# Substitutions in a nanobody against an Arf-GAP domain-containing protein

The starting design was a 114-residue nanobody, modelled against a bilaterian Arf-GAP domain-containing protein with CDR2 forming most of the interface. All structures and outcomes here were computed by a structure prediction model, not measured, and real binding may differ.

Target sequence: MSATARRKQEEKHLKLVRELGSRPHNRQCFECEQRGPTYIDITVGSFVCTSCSGILRGLNPPHRVKSISMTTFTEQEIEFLQSHGNEALLQLSRVEEGLQAEAIQPVFTM

Starting nanobody: QVQLQESGGGLVQAGGSLRLSCAASGSDLSGYAMGWYRQAPGKQREFVAISFGRVIEIAGSVKGRFTISRDNAKNTVYLQMNSLEPEDTAVYYCNVKNATNEYWGQGTQVTVSA

The two are predicted to dock like this:
């Protein structure tokens, strides 16, 4: 892939990630609800704040997190994020609201 | 500074159940992961379960038998242990951490007799 083609693809992916981050539920950290997420938890497909990203990296097994503004995303990661995001994950949690609420499990173990 | 107090350990027959509790005091812990590790005699400390926000992770060796829950209003995390086996015999430690700090309880003994 030429340097020009690579740069154009990276620009496309950055635009898609920023568009996803602008959706209403993705404007708040999935874990703590602080406004203005700065990271994506690639393991589950959520948008999170800086401090929650640090904790997620330290879990067992650790989650993979990426900075929204400082990293590149693969086509597979973009497709994953398009089918996930905070709204979809919250709807899974809301089916089991209260004592029946289910935690979201990591999907990256492969 | 965070102080952790585990309770609920003891002696139980194989197939039985125990519920461990870990009460935390001294700080607001809403931004912390809370969980459990265990150490059997002669072995390294191993991960059991952790809860952080909406995420729960459980070690494969106890998945389906152990569950973790937490009550943020009480700063307390629980480990429900069902279908206990002699291999589950260990000291169970509460663990509370964020990106910069990590706290450990003193441990509570769980002994599962055949």
């Amino acid at each position: 892939m030429s340097a020009t083609a690579r740069r154009k693809q990276e620009e496309k992916h950055l635009k898609l990630v920023r568009e996803l981050g602008s959706r209403p539920h993705n404007r708040q950290c999935f874990e703590c609800e602080q406004r203005g997420p700065t990271y994506i938890d690639i393991t589950v497909g959520s948008f999170v704040c800086t401090s929650c990203s640090g904790i997620l990296r330290g879990l067992n097994p650790p989650h993979r997190v990426k900075s929204i503004s400082m990293t590149t995303f693969t086509e597979q990661e973009i497709e994953f994020l398009q089918s996930h995001g905070n709204e979809a994950l919250l709807q899974l949690s809301r089916v089991e609201e209260g004592l029946q609420a289910e935690a979201i499990q990591p999907v990256f173990t492969m | 500074q965070v102080q952790l107090q585990e309770s609920g350990g003891g002696l139980v027959q194989a197939g039985g159940s125990l519920r461990l509790s870990c009460a935390a005091s001294g700080s607001d812990l809403s931004g912390y992961a809370m969980g459990w590790y265990r150490q059997a005699p002669g072995k390294q400390r191993e991960f059991v379960a952790i809860s952080f926000g909406r995420v729960i992770e459980i070690a494969g060796s106890v998945k389906g038998r152990f569950t973790i829950s937490r009550d943020n209003a009480k700063n307390t995390v629980y480990l429900q242990m069902n279908s206990l086996e002699p291999e589950d015999t260990a000291v169970y430690y509460c663990n509370v951490k964020n990106a910069t700090n990590e706290y450990w309880g003193q441990g509570t003994q769980v002994t599962v007799s055949a």

Numbering is sequential along each chain and follows no antibody scheme. In CDR2, F52 rested against target E31, C52, I55 and L56, while I50 met target L59. Binder R54 lay along target F30 and L90 and formed a salt bridge with E33, and binder positions 55 to 57 reached the region around target H63 and A103. Framework Y37 and F47 met target N60, and CDR3 touched the target helix bearing G54, I55 and G58.

At each step, a script made substitutions in the template, meaning the best design up to that point.

## Step 1: I56D and E57P

For the I56D/E57P variant, the interface was predicted to bind worse, and the starting design remained the template. In CDR2, I56 had touched target A103, while E57 had hydrogen-bonded to target H63 and the N60 backbone. The variant could not be placed reliably. Aspartate removes a nonpolar surface and proline cannot make those hydrogen bonds, so either could have been responsible.

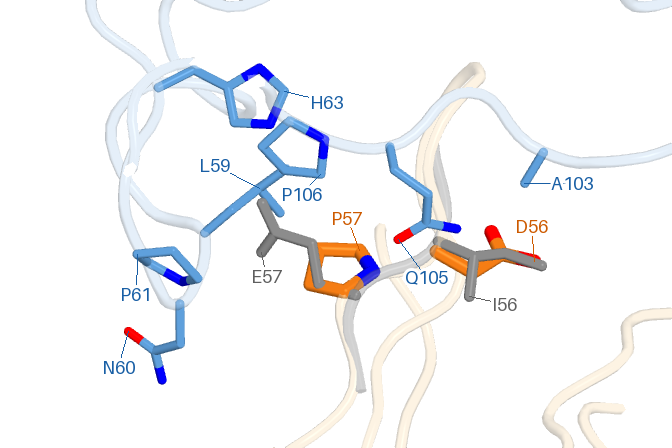
I56D and E57P laid onto the earlier design's pose near target N60, H63 and A103, with old side chains gray, new ones orange and target residues blue. Dashes in these pictures mark polar contacts in a single prediction; the text goes by what most predictions agree on, which may be fewer bonds.

## Step 2: I56L and E57Q

Variant I56L/E57Q was predicted to be strongly affinity-enhancing and became the template. Binder L56 still touched target A103. Q57 kept the hydrogen bonds to target N60 and H63, left P106 and added a bond to the P61 backbone. Unlike glutamate, glutamine can donate hydrogen bonds to backbone carbonyls, which may suit this loop, although neither substitution was tested alone.

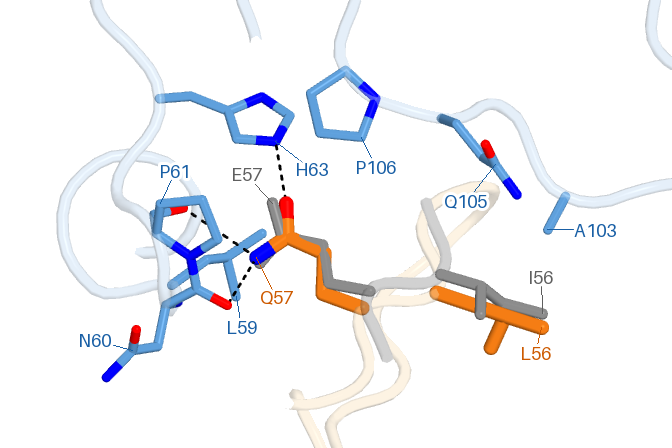
I56L and E57Q beside target N60, P61, H63 and A103.

## Step 3: Q57R

With Q57R, predicted affinity worsened sharply, and the template stood. Glutamine had bonded to target N60, P61 and H63, whereas the arginine variant had no dependable placement. Arginine also donates hydrogen bonds, so its length or positive charge was the likelier problem.

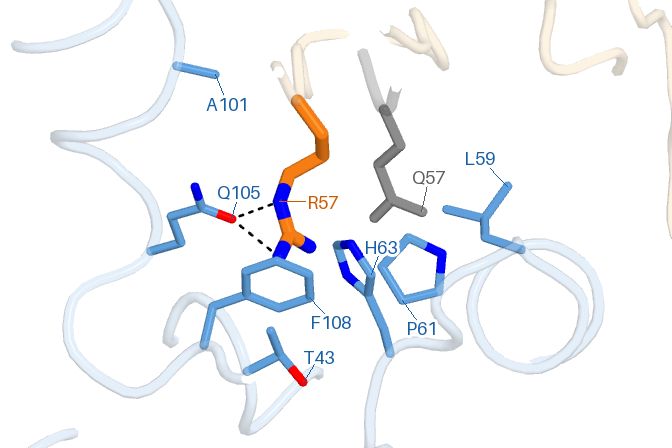
Q57R near target L59, P61 and H63.

## Step 4: F52M and R54W

The F52M/R54W variant was predicted to bind far worse and was dropped. F52 had covered the patch around target I55 and L56, and R54 had hydrogen-bonded to the target F30 backbone. No trustworthy complex emerged. Flexible methionine may have filled the patch poorly, or tryptophan may have crowded target F30 and L90.

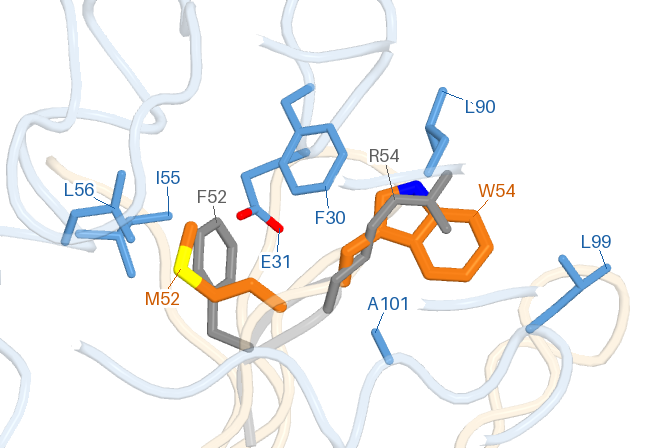
F52M and R54W among target F30, E31, I55, L56 and L90.

## Step 5: G31K

G31K was modelled as affinity-enhancing and was carried forward. This CDR1 glycine had only grazed target I55. Lysine lay against target C32 and C52 and hydrogen-bonded to S51. Its long carbon chain and polar tip probably made use of a surface that glycine could not reach.

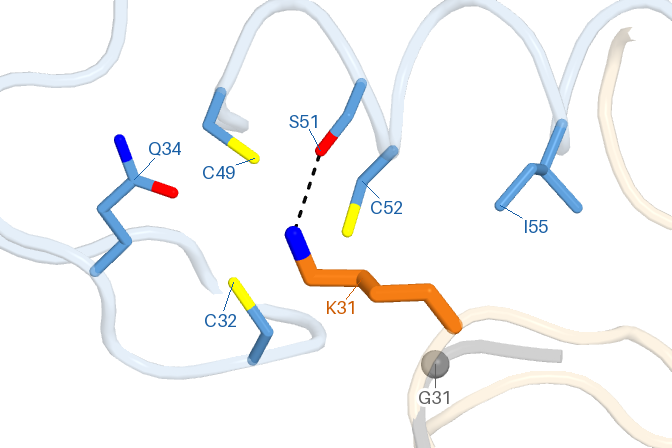
G31K beside target C32, S51, C52 and I55.

## Step 6: R54D and K97R

After R54D and K97R, computed affinity fell steeply, and neither was kept. In the template, R54 paired with target E33, and K97 in CDR3 bonded to the target G58 backbone. The variant's position was uncertain. Aspartate near target E31 and E33 would plausibly be repelled, but a cost from K97R could not be excluded.

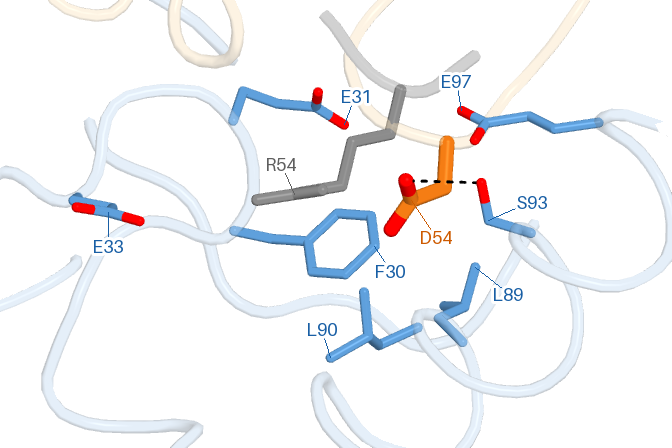
R54D near target F30, E31, E33 and L90.

## Step 7: L56N

For L56N, the interface was expected to bind about as well as before, so the template was unchanged. By now binder L56 sat against target G98 and shared a backbone hydrogen bond with L99. Asparagine lost the G98 contact, kept that bond and added a backbone bond to target A101. The main chain may have mattered more here than the side chain.

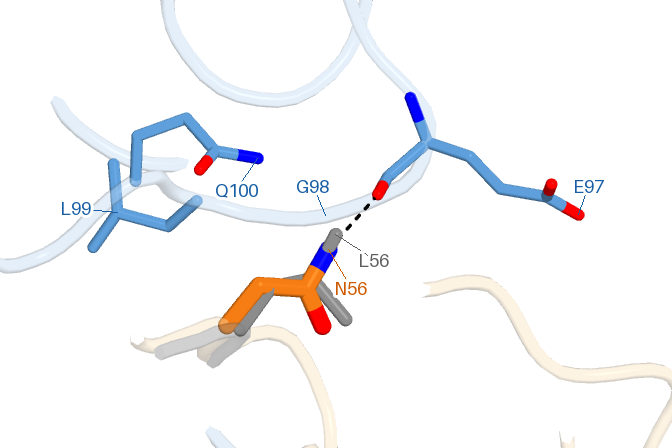
L56N alongside target E97, G98, L99 and Q100.

## Step 8: K31W and I58H

Variant K31W/I58H was predicted to be strongly affinity-lowering and was set aside. K31 had engaged target C32, S51 and C52, while I58 in CDR2 had bonded through its backbone to target E102. The model found no convincing arrangement for the variant. A bulky ring may be a poor replacement for lysine's flexible reach, though the histidine could also have contributed.

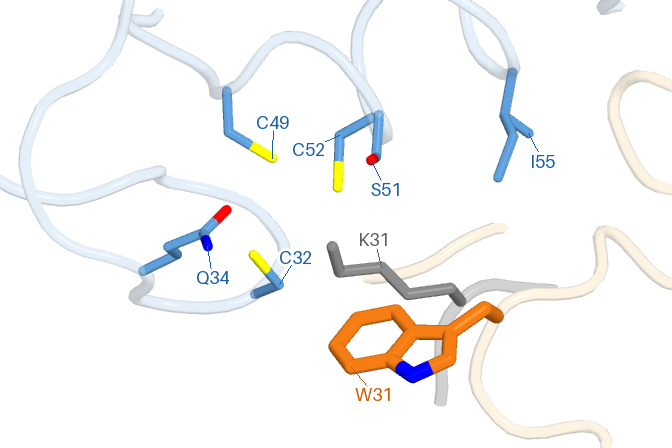
K31W near target C32, S51 and C52.

## Step 9: A33M

With A33M, modelled affinity worsened greatly, and alanine stayed. This CDR1 residue had only brushed target I55 and L59. Methionine pressed against both and against G58, but binder A99 in CDR3 lost its contact with target G54. The larger side chain may have wedged CDR3 away from the helix, making its added contact a poor trade.

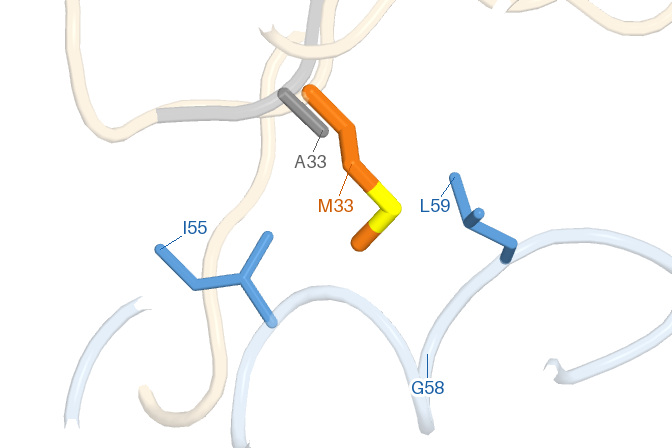
A33M facing target I55, G58 and L59.

## Step 10: F52L

The F52L variant was predicted to bind much like the template and was not adopted. Leucine retained phenylalanine's contacts with target E31, C52, I55 and L56. New hydrogen bonds linked binder K31 to target Q34, and the backbones of binder G53 and V55 to target E31, without a clear net benefit. This patch apparently did not require an aromatic ring.

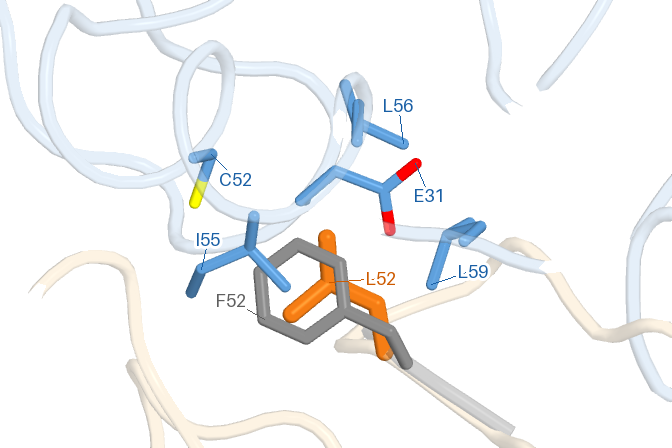
F52L against target E31, C52, I55 and L56.

## Step 11: K31F

K31F was computed to be strongly affinity-lowering, so lysine remained. Phenylalanine still touched target C32 but lost the C52 contact and the hydrogen bond to S51. As a lone substitution, it suggested that this site favored lysine's flexibility and polar end over hydrophobic bulk.

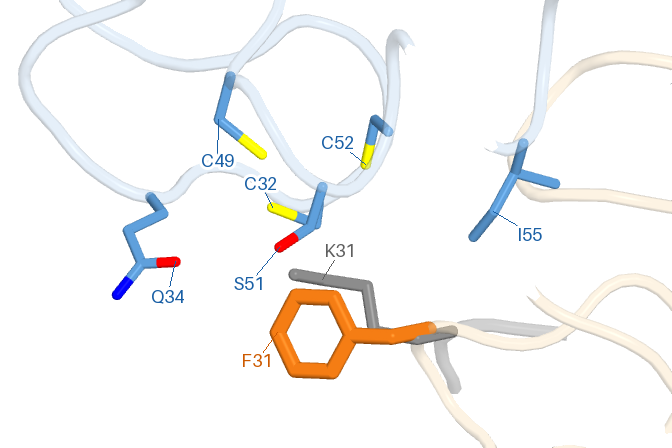
K31F beside target C32, S51 and C52.

## Step 12: A33F

Predicted affinity dropped steeply with A33F, which was discarded. Alanine had sat just within reach of target I55 and L59, and the phenylalanine variant could not be positioned with confidence. Together with A33M, this implied little room for a large side chain.

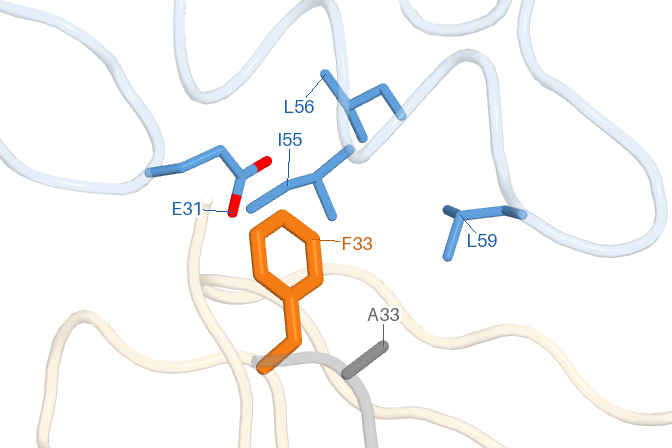
A33F near target I55, L56 and L59.

## Step 13: R54K

For R54K, the interface was expected to bind about the same, and the template kept arginine. Lysine preserved the contacts with target F30 and L90 and the hydrogen bonds to F30, E31 and L99, but lost the E33 salt bridge. That bridge therefore seemed dispensable when a long, positive side chain remained.

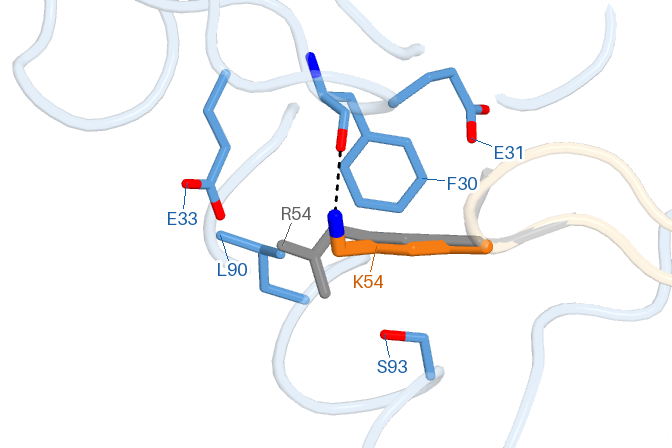
R54K among target F30, E31, E33 and L90.

## Step 14: V55I

Variant V55I was predicted to be affinity-enhancing and became the template. At this CDR2 position, valine had touched target H63. Isoleucine kept that contact and also reached target L59 and L99. Its extra carbon probably filled a nonpolar gap between those leucines while preserving valine's branched shape.

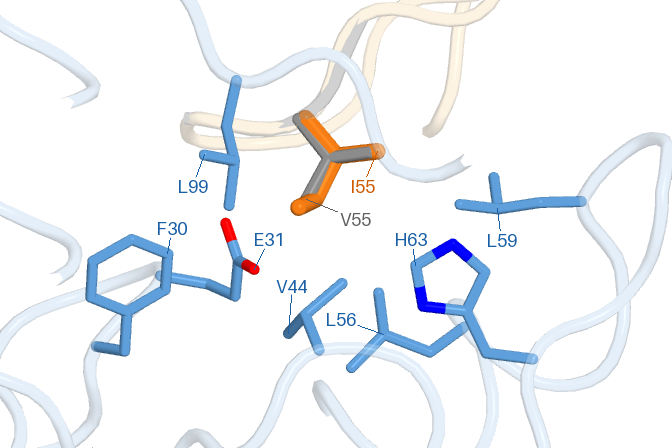
V55I among target L59, H63 and L99.

## Step 15: G53Q

With G53Q, computed affinity was roughly maintained, and the template stood. Glycine in CDR2 had scarcely met target E31, whereas glutamine rested against it. There was evidently room for a side chain, but contact with a flexible, charged residue may have offered little.

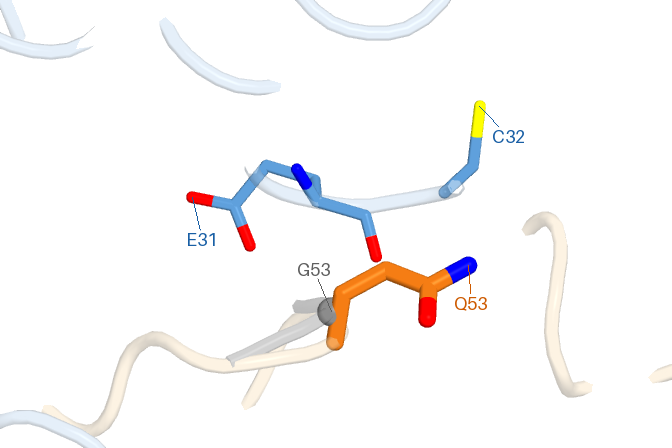
G53Q beside target E31 and C32.

## Step 16: R54N

The R54N variant was predicted to bind worse and was not kept. Asparagine held on to target F30 and E31 but lost E33, L90 and L99. The nanobody shifted: binder Q57 gained contact with target N60, while binder I55 and L56 came away from the target G98–L99 loop. Since lysine had managed without the salt bridge, shorter reach or loss of positive charge was the more plausible cause.

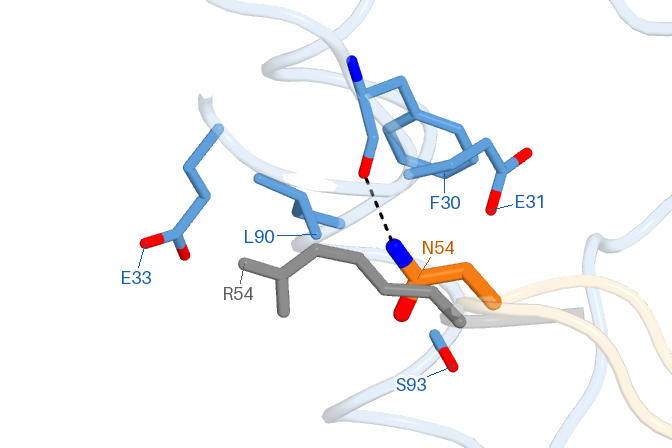
R54N near target F30, E31, E33 and L90.

## Step 17: Q57V and K97P

Variant Q57V/K97P was modelled as strongly affinity-lowering, leaving the template in place. Q57 had bonded to target N60, P61 and H63, and K97 to the target G58 backbone. No reliable binding mode was found. Neither new side chain can form hydrogen bonds, and proline may also have distorted CDR3, but their effects could not be separated.

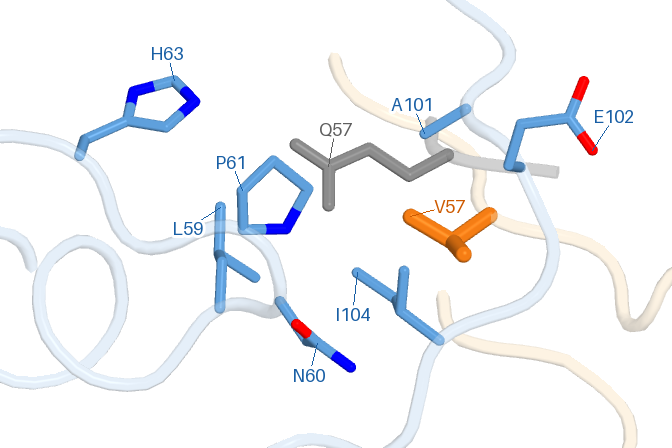
Q57V near target N60, P61, H63 and A101.

## Step 18: F52I

With F52I, predicted affinity worsened sharply, and phenylalanine stayed. Isoleucine kept target E31, I55 and L56 but exchanged C52 for L59. Binder A33, G53 and I55 gained contacts, yet binder I55 lost target H63, Q57 lost target A101, and K97 lost its bond to target G58. Because leucine had been tolerated, branching next to the backbone may have unsettled the surrounding fit.

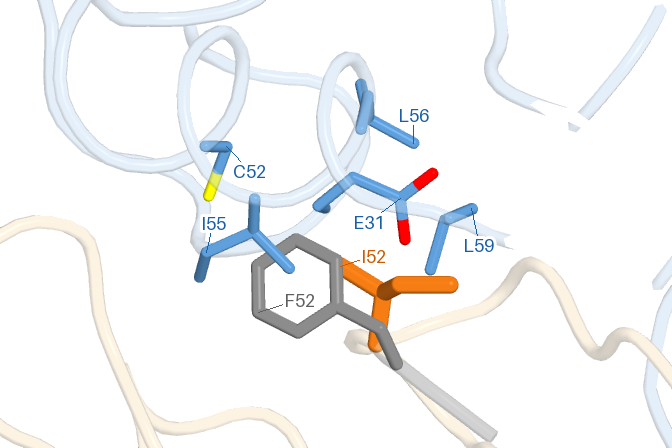
F52I among target E31, C52, I55, L56 and L59.

## The final design

The best design overall came from step 14 and carried G31K, V55I, I56L and E57Q. It was predicted to bind far better than the starting nanobody, with a confidently modelled interface.

Final nanobody: QVQLQESGGGLVQAGGSLRLSCAASGSDLSKYAMGWYRQAPGKQREFVAISFGRILQIAGSVKGRFTISRDNAKNTVYLQMNSLEPEDTAVYYCNVKNATNEYWGQGTQVTVSA

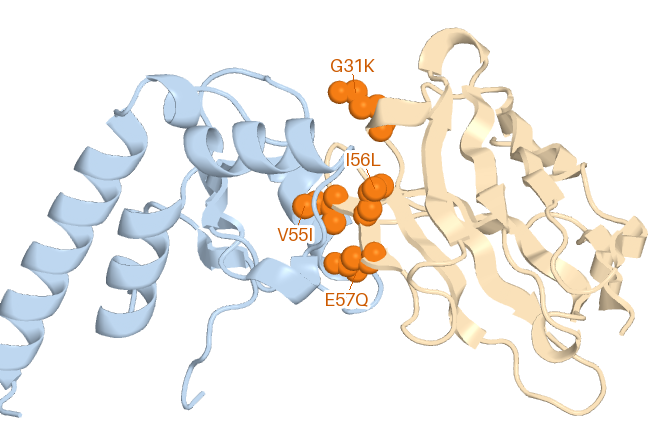
The final complex, with the target pale blue, the binder pale orange and the side chains that differ from the start as orange spheres.

## What this target wants from a binder

The predictions favored an interface carried by CDR2, with a closely fitted hydrophobic center. Binder position 52 suited phenylalanine or leucine against target C52, I55 and L56. Binder position 55 preferred isoleucine to valine between target L59, H63 and L99.

Around that center, the model favored a long, positive arginine or lysine at binder position 54, lying along target F30 and L90. Glutamine at 57 supplied hydrogen bonds to the target N60–H63 loop, although its predicted gain came jointly with I56L. Binder position 56 accepted leucine or asparagine, and 53 accepted glycine or glutamine. Lysine was the preferred residue tried at 31, but it was not among the final model's main contacts, so its structural role was less certain. Framework F47, CDR2 I50 and CDR3 K97 to A99 completed the interface and were never varied alone.

The predictions argued against bulk at binder position 33, phenylalanine at 31, isoleucine at 52, asparagine at 54 and arginine at 57. Prolines, aspartates and tryptophans appeared only in unfavorable pairs, which made the case against each weaker. Added contact was most promising where it left the neighboring interactions intact.